# A minibinder interface with VCH-CASS1

The target is the bacterial integron cassette protein VCH-CASS1 chain domain-containing protein.

Target sequence: MALTVKDVNILSQYISGVMARADHHAGNVEEIALALAGAILWRKDDTNIKVMAHGADTKNVLWVTINGERYAFSYNHSSEKIEMRKGNIQGNTIHEFDNSTPLSKLVEIFKGL

Starting minibinder: MSEMEKATKKLIKVLKKPVKELAKKRGKKYVEYMLDDVFYPMVRKADKELAKKLKKELDEYLKKLN

Co-folded model of the target and the binder:
Amino acid sequence: MALTVKDVNILSQYISGVMARADHHAGNVEEIALALAGAILWRKDDTNIKVMAHGADTKNVLWVTINGERYAFSYNHSSEKIEMRKGNIQGNTIHEFDNSTPLSKLVEIFKGL
Amino acid sequence: MSEMEKATKKLIKVLKKPVKELAKKRGKKYVEYMLDDVFYPMVRKADKELAKKLKKELDEYLKKLN
């Protein structure tokens, strides 16, 4: 297994950011955030994950490479969901996650990546 | 303490918040299910030692929640 100190620390930074955003304004995702953290660790390849602030809105965008493909995870304040995009943050949303997302759906999505 | 041990402790600390919020909203039994059946298996596939450490600490934390 290829988890590095950087990967673990970056995931911590991301989770802290999601939970800070969820406290009073985005309570629809903090429950699914735990499952997403596990799924990202499960499926990431040897490339380090990254978290970057994006734009003036100070969004945290998590970048992970899974099976050679790059994915971005970001919180969308308007939809109150975590969006998954392939390739870059400006690409199409391929999946959305919130606390109503069945855990089995999350597992099937990540298993297929 | 190694750098990986430090990073692991930090991850445990930040994971406690979603565990607590989920326990508050869905109850501790649901969190036990989610951790045991979904979260720990996923982490174990990536890193067995990390999964052991997370399981020890998060299960203990969950027991202590009111």

Every structure and binding outcome here is predicted by modelling, and none is measured.

## Helix 3 and the neighbours of target Glu31

If K48P goes ahead, the starting design is predicted to be outperformed as a binder. Neither lysine nor proline keeps a lasting target contact from this spot in helix 3. Binder Lys25 newly rests against target Glu30, but the contacts offer no direct explanation. K48P is carried forward.

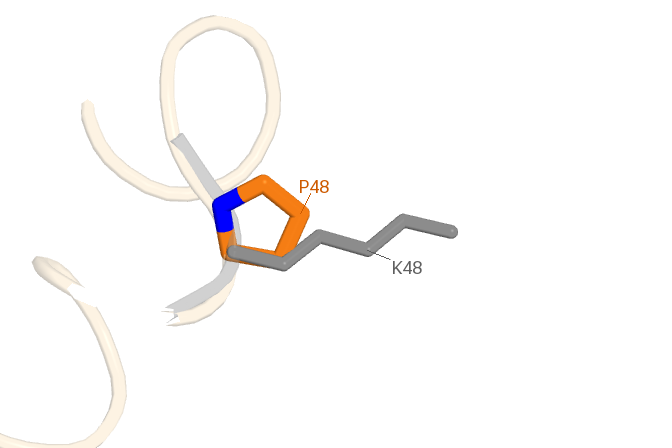
K48P is shown with the old side chain gray and the new one orange; target residues, blue in close-ups, are too distant to appear. Dashes in these pictures mark polar contacts in a single prediction; the text goes by what most predictions agree on, which may be fewer bonds.

If L22N and V38F are introduced, binding is expected to weaken. In helix 1, Asn22 hydrogen-bonds to the backbone of target Glu31; in helix 2, Phe38 reaches target Val107 as well as Leu103. Binder Tyr30, however, loses its hydrogen bond to target Glu31. Either mutation could be responsible, and neither is kept.

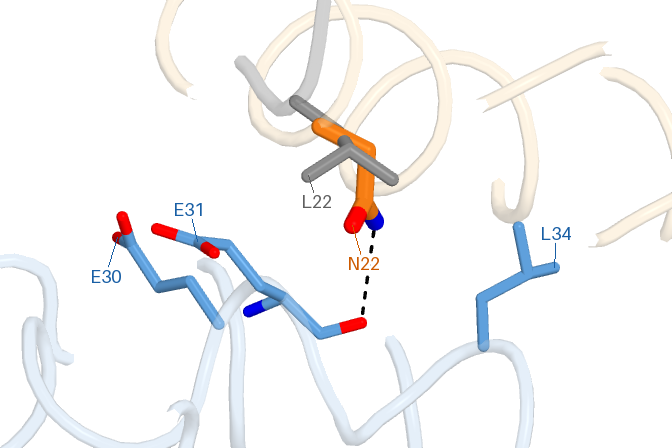
L22N is shown with target Glu30, Glu31 and Leu34.

Scoring Y30R with K45Q suggests about the same predicted binding. Binder Arg30 replaces a hydrogen bond to target Glu31 with a salt bridge, while Gln45 lies against target Trp42 as lysine did. Comparable interactions may explain the tie, and the best design so far stays.

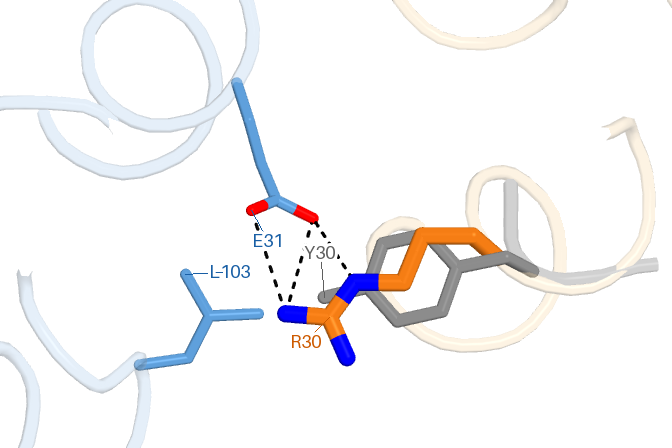
Y30R is shown with target Glu31 and Leu103.

## Around the target's Trp42 and N-terminus

Consider E21K, M42A and A46N, which together greatly worsen predicted binding. Binder Lys21 forms salt bridges with target Asp23 and Glu30, and binder Asn46 hydrogen-bonds to the target backbone at Met1 and Leu41. Yet Ala42 cannot reach target Ala35 and Ala39 as methionine did. Lost nonpolar packing may outweigh the polar gains, and the candidate is dropped.

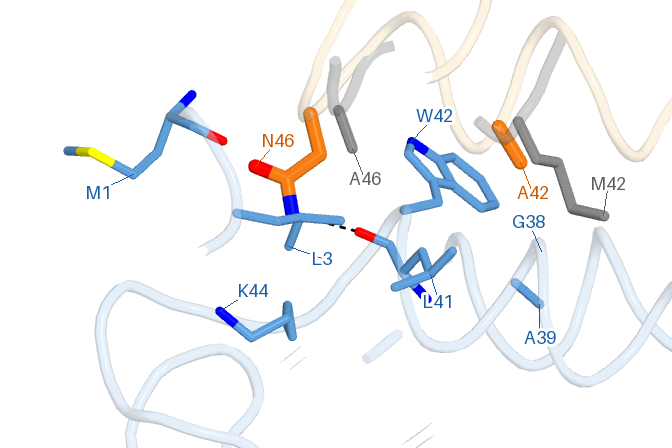
M42A and A46N are shown with target Met1, Gly38, Ala39, Leu41 and Trp42.

If K17Y, L22N and D47K go ahead, the best design so far is predicted to remain much the better binder. All three positions keep their target partners, and Lys47, in a binder loop, adds target Ala2. The cost may lie elsewhere, since binder Leu11, Pro18 and Met34 lose packing against target Ser12, Glu30 and Ala35, respectively.

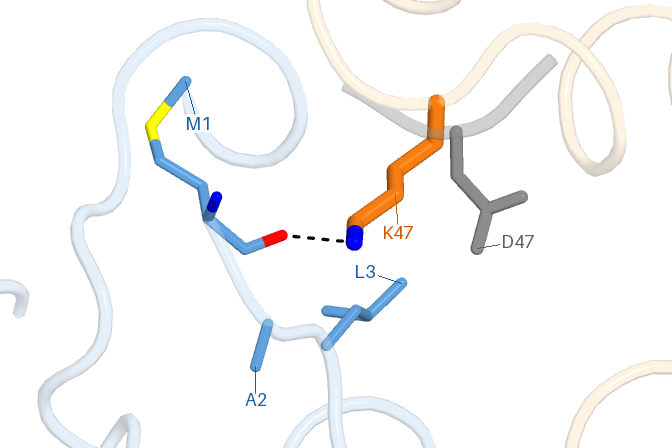
D47K is shown with target Met1, Ala2 and Leu3.

## The target surface from Met19 to Ala35

If M34V is introduced, modelled binding weakens. Methionine in binder helix 2 lies against target Leu34 and Ala35, whereas the shorter, branched valine touches target Leu103 instead. Binder Tyr30 also lets go of target Glu31. Methionine's flexible reach seems useful, and it stays.

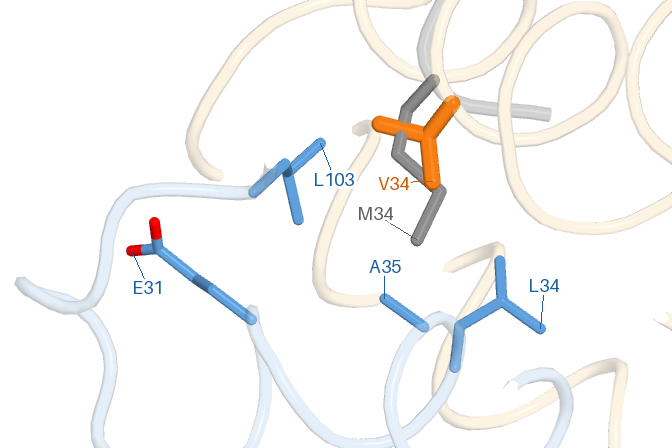
M34V is shown with target Glu31, Leu34, Ala35 and Leu103.

Scoring K17S with L22F suggests poorer predicted binding. The small Ser17 only grazes target Met19. Phe22 still meets target Glu31, but binder Tyr30 loses its hold on that glutamate, perhaps displaced by the new ring. The pair is set aside.

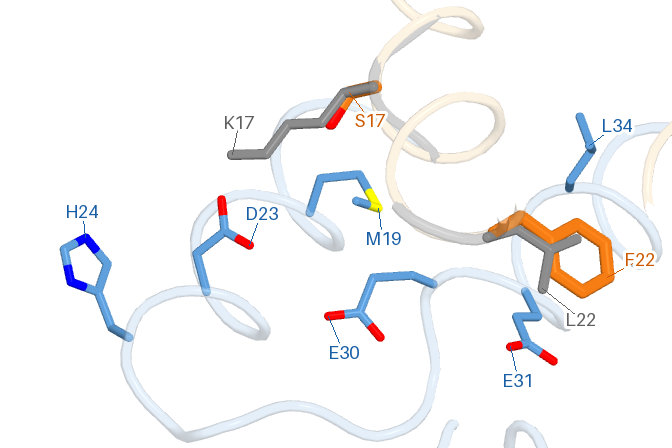
L22F and K17S are shown with target Met19, Asp23, Glu30 and Glu31.

Consider P18A, E21K and D47N, which jointly worsen computed binding. Binder Pro18 touches target Met19, Glu30 and Leu34, while alanine keeps only Met19, and Asn47 scarcely reaches target Leu3. Binder Lys21 gains a salt bridge to target Asp23 and a hydrogen bond to the Met19 backbone, apparently too little compensation. None is retained.

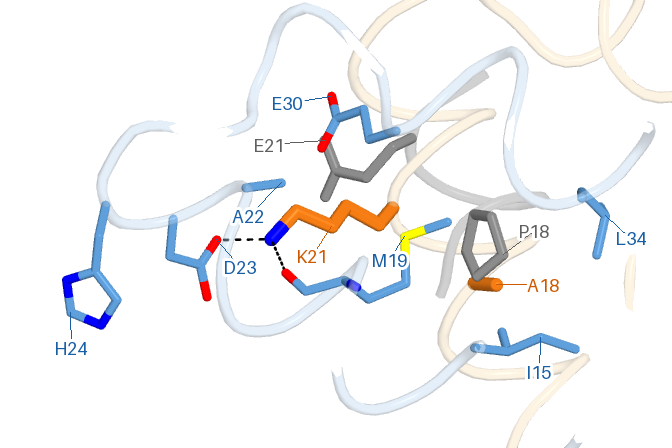
E21K and P18A are shown with target Met19, Asp23, Glu30 and Leu34.

## Along binder helix 1

If M4I, Y30E and V38A go ahead, the best design so far is expected to remain far the better binder. The original binder residues contact target Thr4 and Val5 (Met4), Glu31 (Tyr30) and Leu103 (Val38). This candidate cannot be placed reliably on the target, so its contacts are unknown. Repulsion between binder Glu30 and target Glu31 is only a possibility.

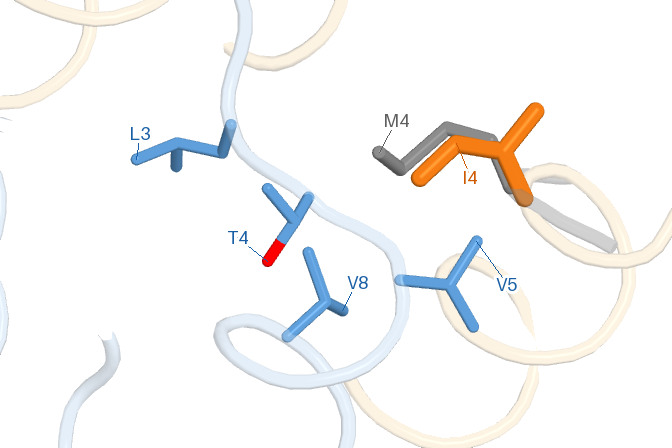
M4I is shown with target Leu3, Thr4, Val5 and Val8.

If A7L is introduced, binding is predicted to weaken. Leucine keeps alanine's contact with target Val8 and adds Val5, so the contacts do not explain the decline. A small side chain may let the helices sit closer, and binder Ala7 stays.

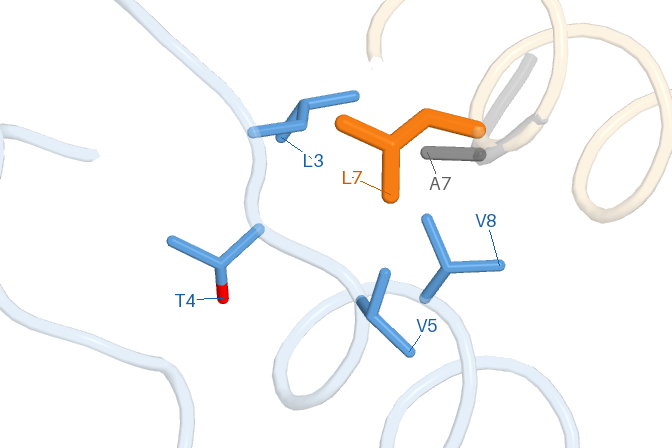
A7L is shown with target Val5 and Val8, with the old binder laid onto the new pose.

Scoring L11V suggests poorer modelled binding. Valine preserves the contacts with target Val8 and Ser12, including the backbone hydrogen bond, though binder Lys25 loses packing against target Glu30. Valine's shorter reach or lower helix propensity could be the cause. Binder Leu11 is retained.

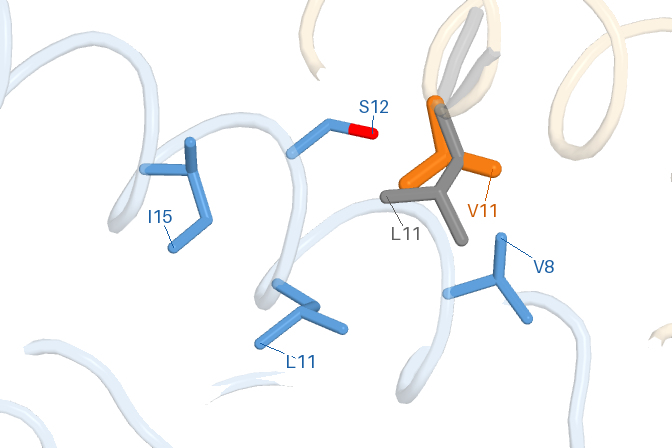
L11V is shown with target Val8, Leu11, Ser12 and Ile15.

Consider E3P, L22A and K25D, which sharply worsen predicted binding. Pro3 and Ala22 still touch target Val5 and Glu31, respectively. Replacing binder Lys25 removes a salt bridge to target Glu30 and a hydrogen bond to the Gly27 backbone, and puts aspartate near target Glu31. Charge repulsion plausibly contributes, although it is not tested alone. The candidate is dropped.

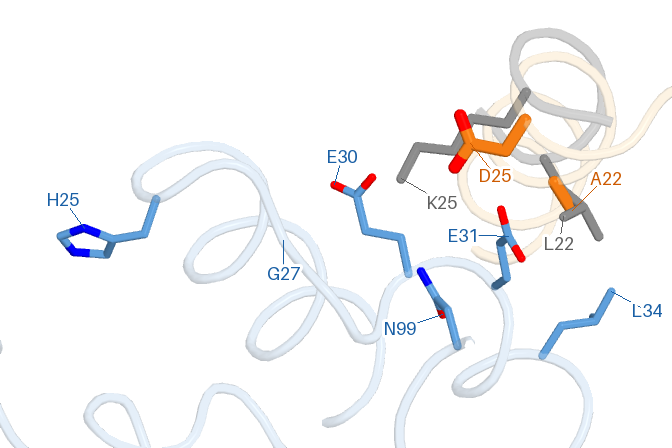
K25D and L22A are shown with target Gly27, Glu30 and Glu31.

## Around target Leu34 and Met19

If F39L and R44F go ahead, the best design so far is predicted to be outperformed. In binder helix 2, Phe39 rests on target Leu34, Ala37 and Gly38, whereas leucine only brushes Leu34 and Gly38. Position 44 has no persistent target contact either way, and binder Val43 loses target Leu41. The contacts do not explain the gain. Both mutations are carried forward.

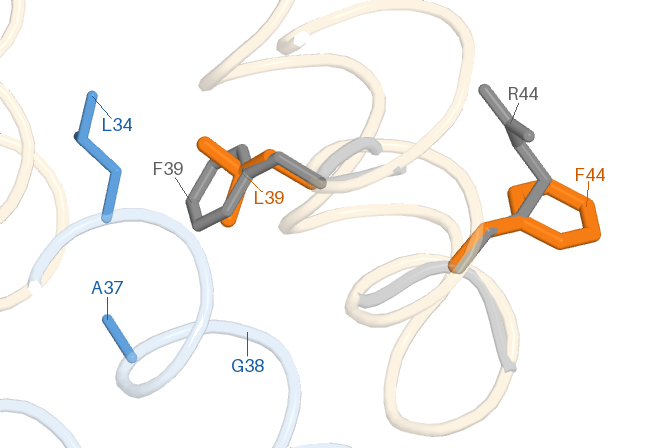
F39L and R44F are shown with target Leu34, Ala37 and Gly38.

If K9Y, K17Y and Y30H are introduced, binding is expected to improve. Binder Tyr17 keeps the contact with target Met19 and adds packing and a hydrogen bond with Asp23. Binder His30 preserves the hydrogen bond to target Glu31, while Tyr9 has no regular partner. K17Y is a tempting explanation, but it also appears in a much poorer candidate and is never isolated. All three are kept.

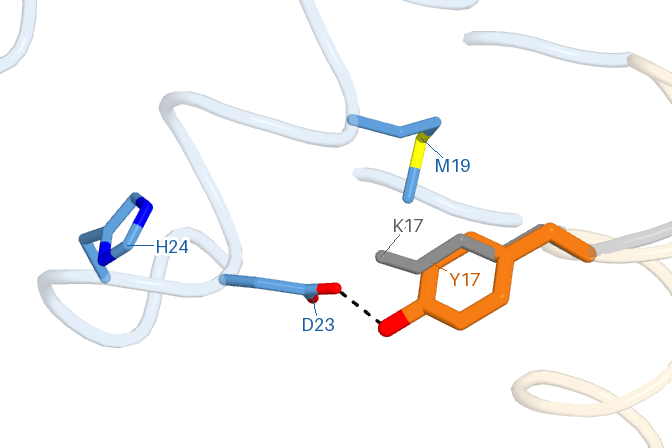
K17Y is shown with target Met19, Asp23 and His24.

Scoring P18H suggests far poorer predicted binding. Histidine reaches target Ile15 and hydrogen-bonds to the Glu30 backbone, but gives up proline's contact with target Leu34. Binder Leu15 also loses that leucine, and binder Val14 loses target Ser12 and Ser16. The larger ring probably unseats this stretch of helix 1, so proline stays.

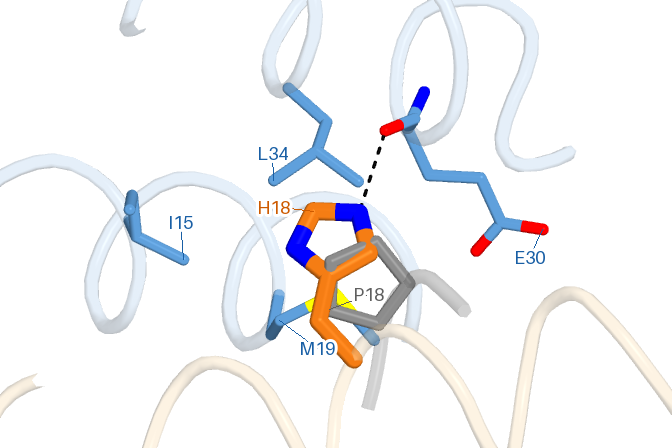
P18H is shown with target Ile15, Met19, Glu30 and Leu34.

Consider M34Y, which greatly worsens computed binding. Tyrosine keeps contact with target Glu31, Leu34 and Ala35 and hydrogen-bonds to the Glu31 backbone, but loses target Leu103. Binder Leu15, Lys25 and His30 also lose packing. The rigid ring seems to fit less well than methionine and is not adopted.

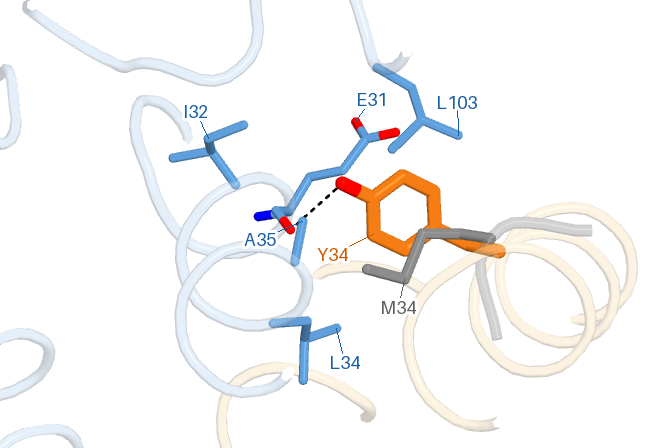
M34Y is shown with target Glu31, Leu34, Ala35 and Leu103.

## The whole interface

The best design overall carries K9Y, K17Y, Y30H, F39L, R44F and K48P. It is predicted to bind far better than the start, with a confidently modelled interface.

Final sequence: MSEMEKATYKLIKVLKYPVKELAKKRGKKHVEYMLDDVLYPMVFKADPELAKKLKKELDEYLKKLN

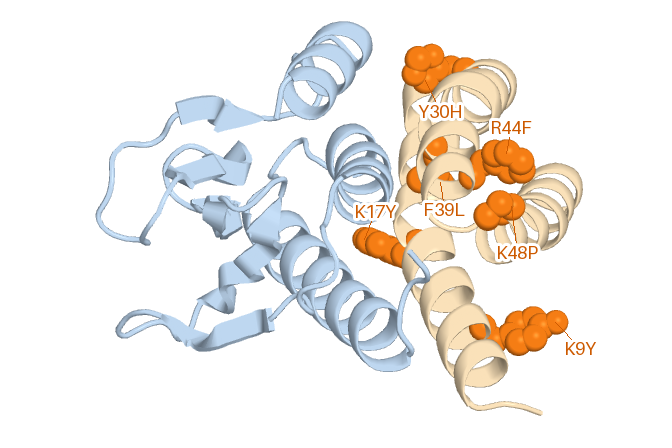
The final complex has the target in pale blue, the binder in pale orange and the mutated side chains as orange spheres.

The predictions favor closely fitted nonpolar side chains on the binder: small Ala7 against target Val8, Leu11 beside target Val8 and Ser12, compact Pro18 between target Met19 and Leu34, and flexible Met34 across target Leu34, Ala35 and Leu103. Single mutations support each choice. Combined mutations suggest, less firmly, keeping binder Leu22 and a long Met42.

Around this core, they favor hydrogen-bond donors and positive charges facing the target's acids: binder Tyr17 at Asp23, Lys25 at Glu30, and Arg26 and His30 at Glu31. They argue against extra bulk at binder positions 7 and 18, valine at 11, valine or tyrosine at 34, and probably acids at 25 and 30. A new hydrogen bond or salt bridge generally fails to improve predicted binding when it comes at the cost of core packing.